Biochemist: The target is UPF0102 protein SAMN04488051_106284, from Gammaproteobacteria: MANTLGIVYEQLAEQYLQQQGLKTVARNFTTKLGELDLVMRLHDQLIFVEVKYRSSEAYGGASAAISYRQQQKLLRTAQLYLQRSRHQGPCRFDVLTISGSEPYQFNWIQNAIVAS

The starting nanobody is: ELQLVESGGGLVQAGGSLTVSCAASGFTFSDYNMGWSRQAPGKERELVAYIWSDGKTAYEDTVKGRFTISRDNAKNTLYLQMNSLKPEDTAMYYCARQDLRTPYSFYWGQGTQVTVSG

Predicted structure:
């Protein structure tokens, strides 16, 4: 079964974030509740990263917006990850958008998803 | 000196098949992840197929099941077999090598034109 290009864009995102100082903890953590694209770490903080790609056909590149339903899935999946990893430190949700073609434009939106 | 030279493009009827090739030189081919991108008139270049150095592959949804990317590390050659071609597959096809140090960067060849009629 062939993979989708989503995996390639997740790899690009991971490597970009590693160059920004983050360390990868997990990739494609998948449960019946949902999936986490990347789990990264900066010191003791876990950072859950949702990767979005769009061609440059859209104004200014990929949208950072994530629907309420998708946000709830991400939050529930992250809670499960935290339980299994027994992580006690801080965590946050970031969105990394990748737009266009090479040279790709990266837009790193920190704290893009907050529990309300 | 790094070179990627595509060949094998041409005119083909809808429903037909075509294989394009990319001869690579100037680097250790087997170390690199590679891909094929295409650019249709008036559109942005898009990655359509990707192959890791270990031979695993990934495809854009609209070509999955019709296109097959492969590599021959002994010949330093990348291939894209295109089956069940459609007019919307008409584009300039570019060989792409992913950079090892800035992996979000690719080096592109000059391209080979594929035109699907009918």
């Amino acid at each position: 079964m062939a993979n989708t290009l989503g995996i390639v864009y997740e790899q690009l995102a991971e490597q970009y974030l590693q160059q920004q100082g983050l360390k990868t903890v997990a990739r494609n953590f998948t449960t019946k509740l949902g999936e986490l694209d990347l789990v990264m770490r900066l010191h003791d903080q876990l950072i859950f990263v949702e990767v979005k790609y769009r061609s440059s056909e859209a104004y200014g590149g990929a949208s950072a917006a994530i629907s309420y339903r998708q946000q709830q899935k991400l939050l529930r999946t992250a809670q499960l990850y935290l339980q299994r990893s027994r992580h006690q430190g801080p965590c946050r949700f970031d969105v990394l958008t990748i737009s266009g073609s090479e040279p790709y434009q990266f837009n790193w939106i920190q704290n893009a998803i907050v529990a309300s | 000196e790094l070179q990627l030279v595509e060949s094998g493009g041409g005119l083909v009827q809808a429903g037909g098949s075509l294989t394009v090739s990319c001869a690579a030189s100037g680097f250790t081919f087997s170390d690199y992840n590679m891909g094929w991108s295409r650019q249709a008139p008036g559109k942005e270049r898009e990655l359509v197929a990707y192959i890791w150095s270990d031979g695993k592959t990934a495809y854009e949804d609209t070509v999955k099941g019709r296109f097959t990317i492969s590599r021959d590390n002994a010949k330093n050659t990348l291939y894209l077999q295109m089956n069940s071609l459609k007019p919307e597959d008409t584009a300039m096809y570019y060989c792409a090598r992913q950079d090892l140090r800035t992996p979000y960067s690719f080096y592109w060849g000059q391209g080979t034109q594929v035109t699907v009629s009918g």

Structural biologist: Every complex here is modelled, and every binding outcome is predicted rather than measured.

Biochemist: Numbering sequentially along each chain, what do P103->L, Y104->I and F106->M do in the binder's CDR3?

Structural biologist: They are predicted to impair binding. Neither design docks convincingly, so contacts cannot explain why. The start remains the incumbent.

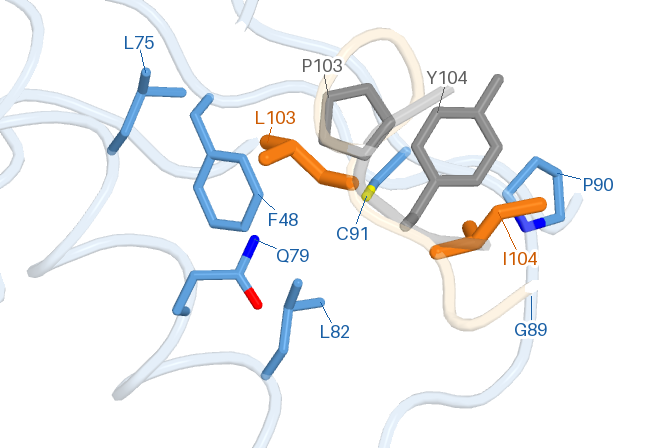
P103->L and Y104->I, with the old binder overlaid on the new pose, show old side chains in gray, new in orange and target residues, including L75, Q79 and L82, in blue. Throughout, dashed lines are the polar contacts of just the one model drawn; the text goes by what most predictions agree on, which may be fewer bonds.

Biochemist: What about Y59->I in CDR2 with S105->R in CDR3?

Structural biologist: The calculation favors the pair, which becomes the incumbent. A credible pose emerges: I59 rests against target A2 and forms a backbone hydrogen bond with target N3, while R105 grazes the oppositely charged target E102. Either swap could be responsible.

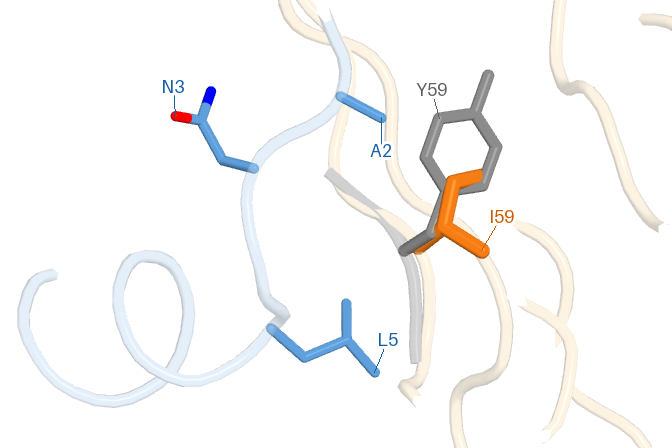
Y59->I is shown with target A2, N3 and L5.

Biochemist: And I59->Q, with T102->L and Y104->F in CDR3?

Structural biologist: They are expected to hurt badly, and the pose becomes uncertain. Binder Y104 had packed against target Y16, Q19 and F106 and hydrogen-bonded to that glutamine. Losing its hydroxyl may matter, though the accompanying swaps could too.

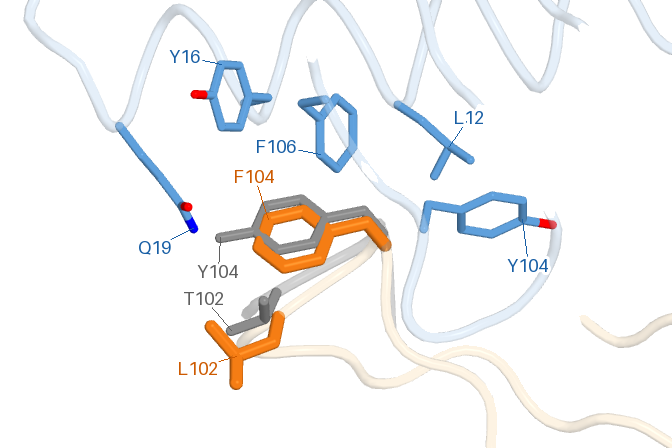
Y104->F and T102->L appear with target Y16, Q19 and F106.

Biochemist: How do Y50->R in CDR2 and F106->S fare?

Structural biologist: They underperform heavily in silico, with no reliable docking. Binder Y50 had covered target V8, and binder F106 lay against target E102 and Y104. A charged arginine and a small serine probably replace those rings poorly.

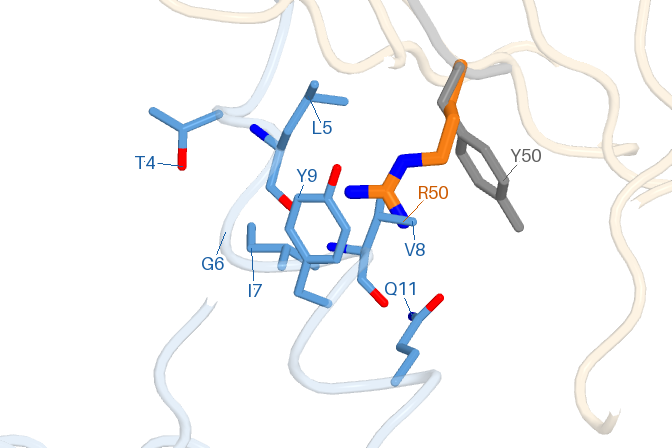
Y50->R is overlaid on the earlier pose near target I7, V8 and Q11.

Biochemist: What follows from D99->S and L100->E in CDR3?

Structural biologist: The predicted effect is positive, and both are kept. Neither position touches the target steadily, before or after, but binder F106 gains packing against target L12 and a backbone hydrogen bond to target E102. That suggests an indirect effect on the loop's shape.

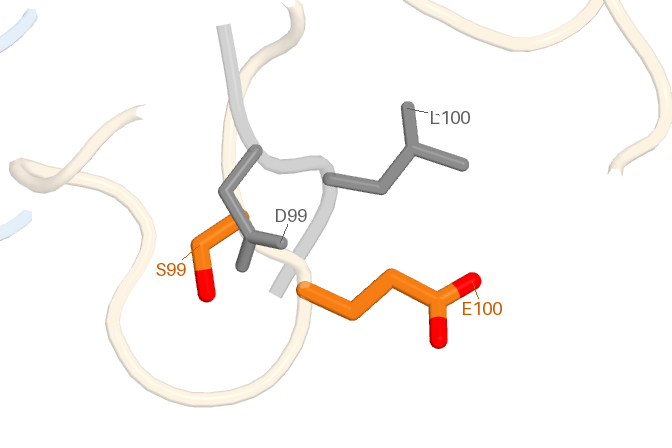
D99->S and L100->E are shown with no target residue close enough to draw.

Biochemist: What about the larger rings of T102->Y and F106->W?

Structural biologist: They are strongly disfavored by the calculation. Y102 reaches target Y16 and Q19, where threonine had no steady contact. However, W106 sits against target E102 and Y104 without phenylalanine's contact to target L12, and binder R101 loses its backbone hydrogen bond to target Q19. Those losses may outweigh the gains.

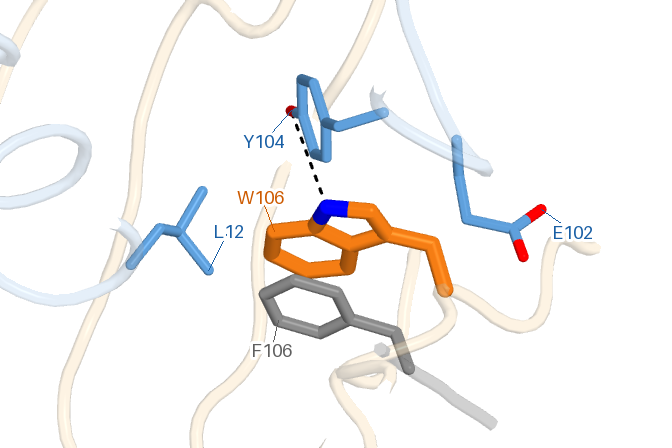
F106->W is shown with target L12, E102 and Y104.

Biochemist: Suppose D54->S in CDR2 joins T102->Y and F106->W?

Structural biologist: That trial is predicted to impair binding sharply. Binder D54 had no stable contact to lose, and the variant's placement is too uncertain to explain the result.

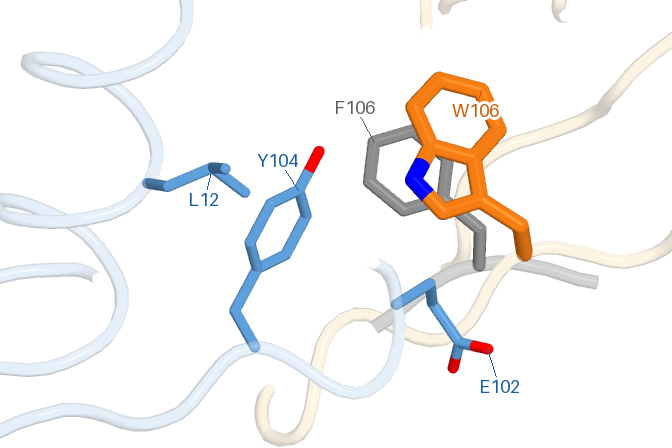
F106->W appears beside target L12, E102 and Y104.

Biochemist: And just D54->S with T102->Y?

Structural biologist: This underperforms the incumbent in silico. S54 makes no lasting contact, and Y102 only brushes target Q19. The setback is smaller with binder F106 retained, suggesting that tryptophan is costly in this setting.

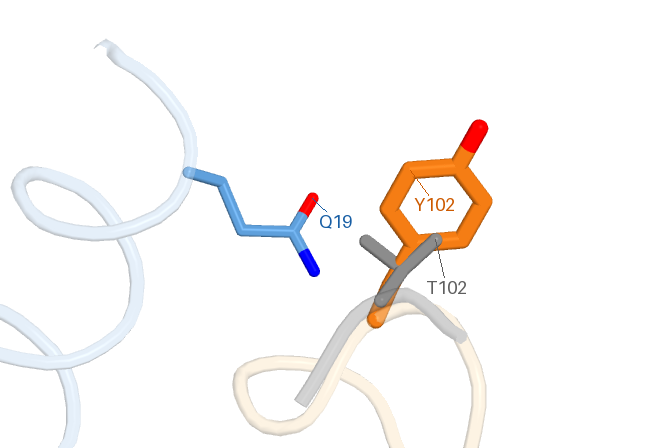
T102->Y is shown with target Q19.

Biochemist: What do R101->N and Y104->L do in CDR3?

Structural biologist: Their predicted effect is strongly negative. N101 lacks arginine's backbone hydrogen bond to target Q19. Binder Y104 had spanned target L12, Q15, Y16, Q19 and F106, whereas leucine meets only target Y104 and F106. Binder F106 also leaves target L12, so the loop seems to lose its hold on the helix.

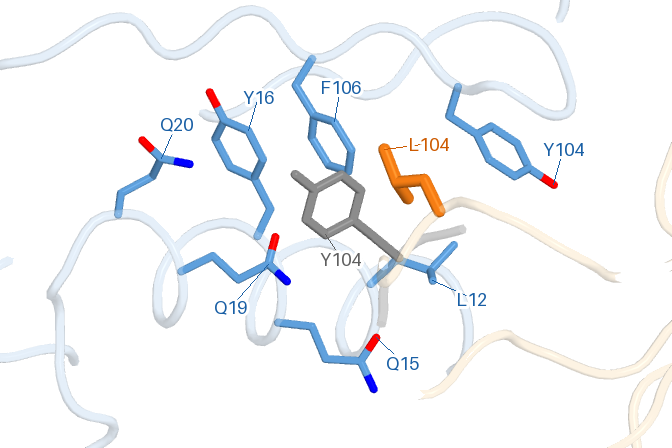
Y104->L appears with target L12, Y16, Q19, Y104 and F106.

Biochemist: How about N33->F in CDR1 and K56->F in CDR2?

Structural biologist: They are expected to hurt considerably. F33 reaches target V8, and F56 meets target N3 and I7, but binder Y50, A58 and W52 lose their respective packing against those same residues. The new rings apparently displace existing partners.

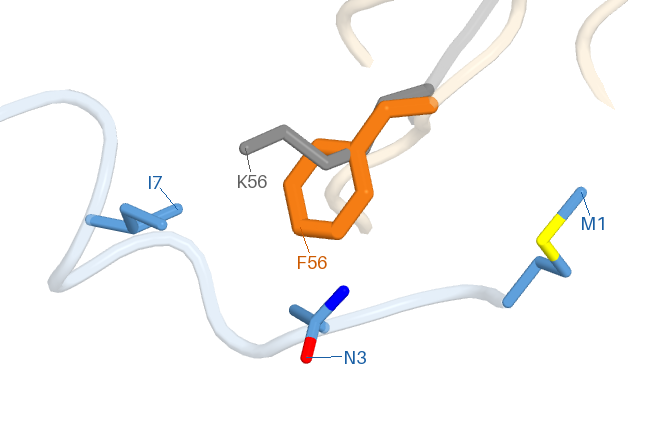
K56->F is shown with target M1, N3 and I7.

Biochemist: And I59->Y with R105->Y?

Structural biologist: The calculation heavily disfavors them. Y59 keeps isoleucine's contacts and adds a backbone hydrogen bond to target L5. Y105 still touches target P103 but cannot form arginine's salt bridge with target E102, and binder F106 slips off target L12. The missing charge is a plausible cause, though it is not isolated.

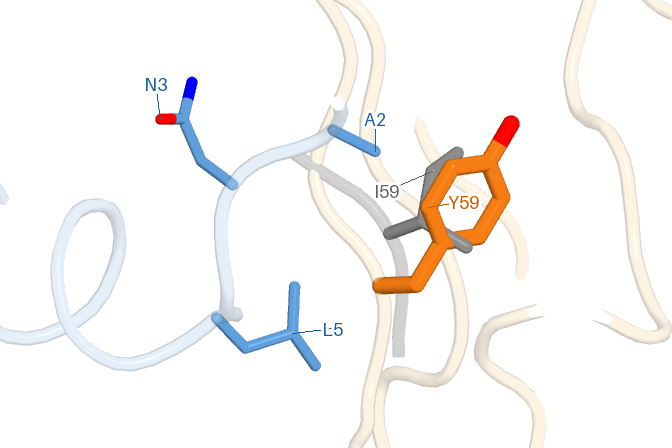
I59->Y appears with target A2, N3 and L5.

Biochemist: What happens with I59->P and F106->Y?

Structural biologist: They are predicted to impair binding greatly, leaving no dependable pose. Proline lacks the amide hydrogen that may support backbone pairing with target N3, while tyrosine could bring a hydroxyl near the nonpolar target L12.

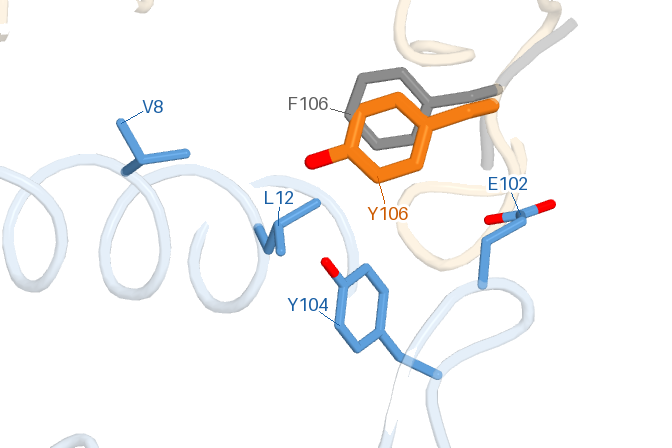
F106->Y is shown with target V8, L12, E102 and Y104.

Biochemist: What about A58->V in CDR2, with Q98->Y and R105->N in CDR3?

Structural biologist: They underperform badly in silico, and the docking is unresolved. Valine may crowd the spot where A58 met target N3 and L5. The other swaps replace Q98, which hydrogen-bonded to target Q15, and remove the charge facing target E102. Their effects cannot be separated.

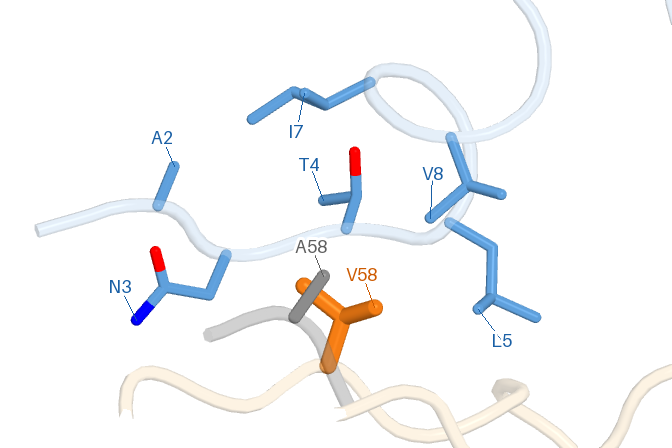
A58->V appears with target N3, L5 and V8.

Biochemist: And Q98->P with T102->Y and F106->W?

Structural biologist: This trial is predicted to improve binding greatly and becomes the incumbent. Y102 now lies across target Q15, Y16, Q19 and F106. W106 keeps phenylalanine's contacts with target L12 and E102 and adds target Y104. In exchange, hydrogen bonds from binder positions 98 and 101 disappear, as does some helix packing by binder P103 and Y104.

The same aromatic pair was strongly disfavored without Q98->P, so proline makes the difference in this combination. Having no steady target contact, it may work by restricting the loop to a shape that seats both rings.

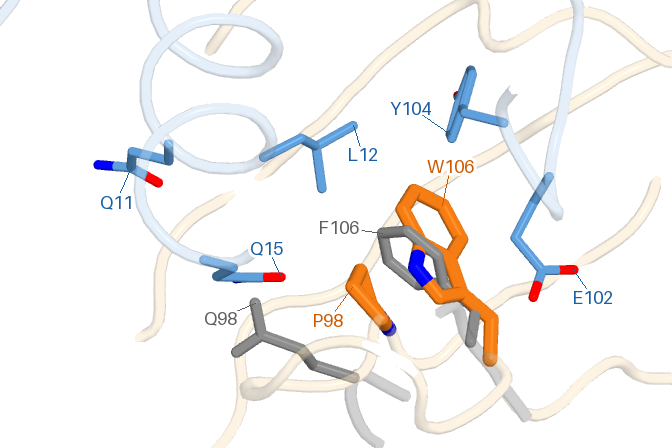
F106->W and Q98->P are shown with target L12, Q15, E102 and Y104.

Biochemist: How do I59->N and W106->K fare?

Structural biologist: The predicted effect is sharply negative, with no trustworthy pose. Both put polar groups in place of hydrophobic side chains, probably sacrificing packing against target A2 and around target L12.

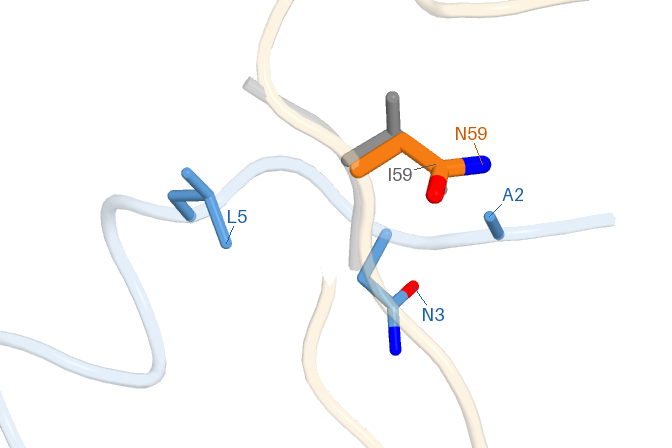
I59->N appears with target A2, N3 and L5.

Biochemist: What about T57->Y in CDR2, with Y102->H and W106->Q?

Structural biologist: They are expected to hurt severely, and the binder cannot be placed reliably. Tyrosine might disturb T57's backbone pairing with target N3, while histidine and glutamine offer less packing surface than the rings they replace.

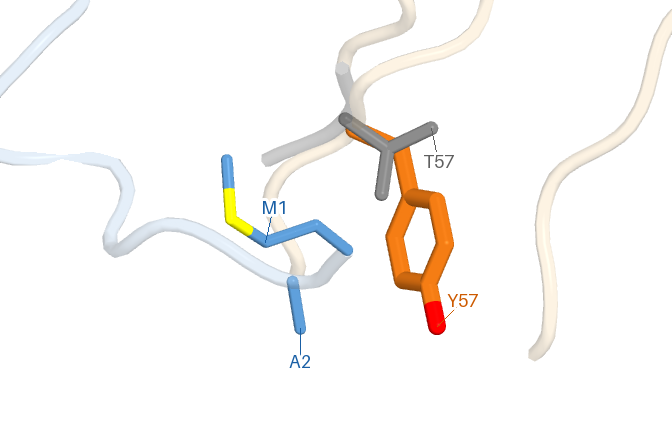
T57->Y is shown with target M1 and A2.

Biochemist: Which design comes out best overall?

Structural biologist: The one carrying Y59->I, Q98->P, D99->S, L100->E, T102->Y, S105->R and F106->W: ELQLVESGGGLVQAGGSLTVSCAASGFTFSDYNMGWSRQAPGKERELVAYIWSDGKTAIEDTVKGRFTISRDNAKNTLYLQMNSLKPEDTAMYYCARPSERYPYRWYWGQGTQVTVSG

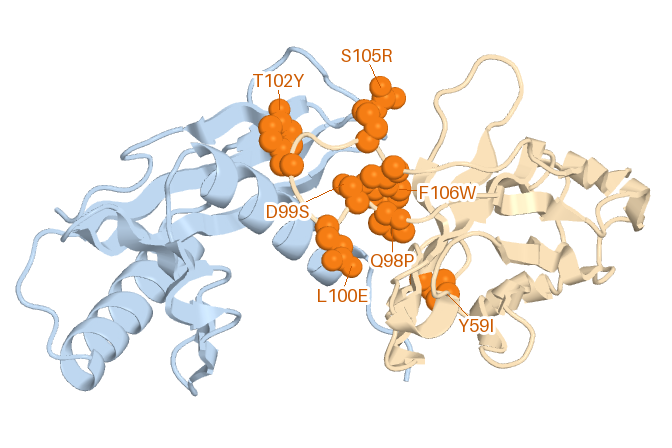
The whole final complex shows the target in pale blue and the binder in pale orange, with side chains that differ from the start as orange spheres.

Biochemist: What does this target want from a binder?

Structural biologist: The predictions favor backbone pairing of binder T57 and I59 with target N3, with a small A58 between them, and aromatic Y50 and W52 covering the helix around target V8. In CDR3, they favor tyrosine at 102 against target Y16 and Q19, a positive arginine at 105 beside target E102, and a hydrophobic ring at 106 reaching target L12. Loop shape appears to matter too, since the Y102 and W106 pair is favored only alongside P98.

Although the evidence comes from combined swaps, the calculations argue against polar replacements at binder position 106, proline or polar amides at 59, losing the charge at 105, and extra rings that compete with CDR2's existing contacts.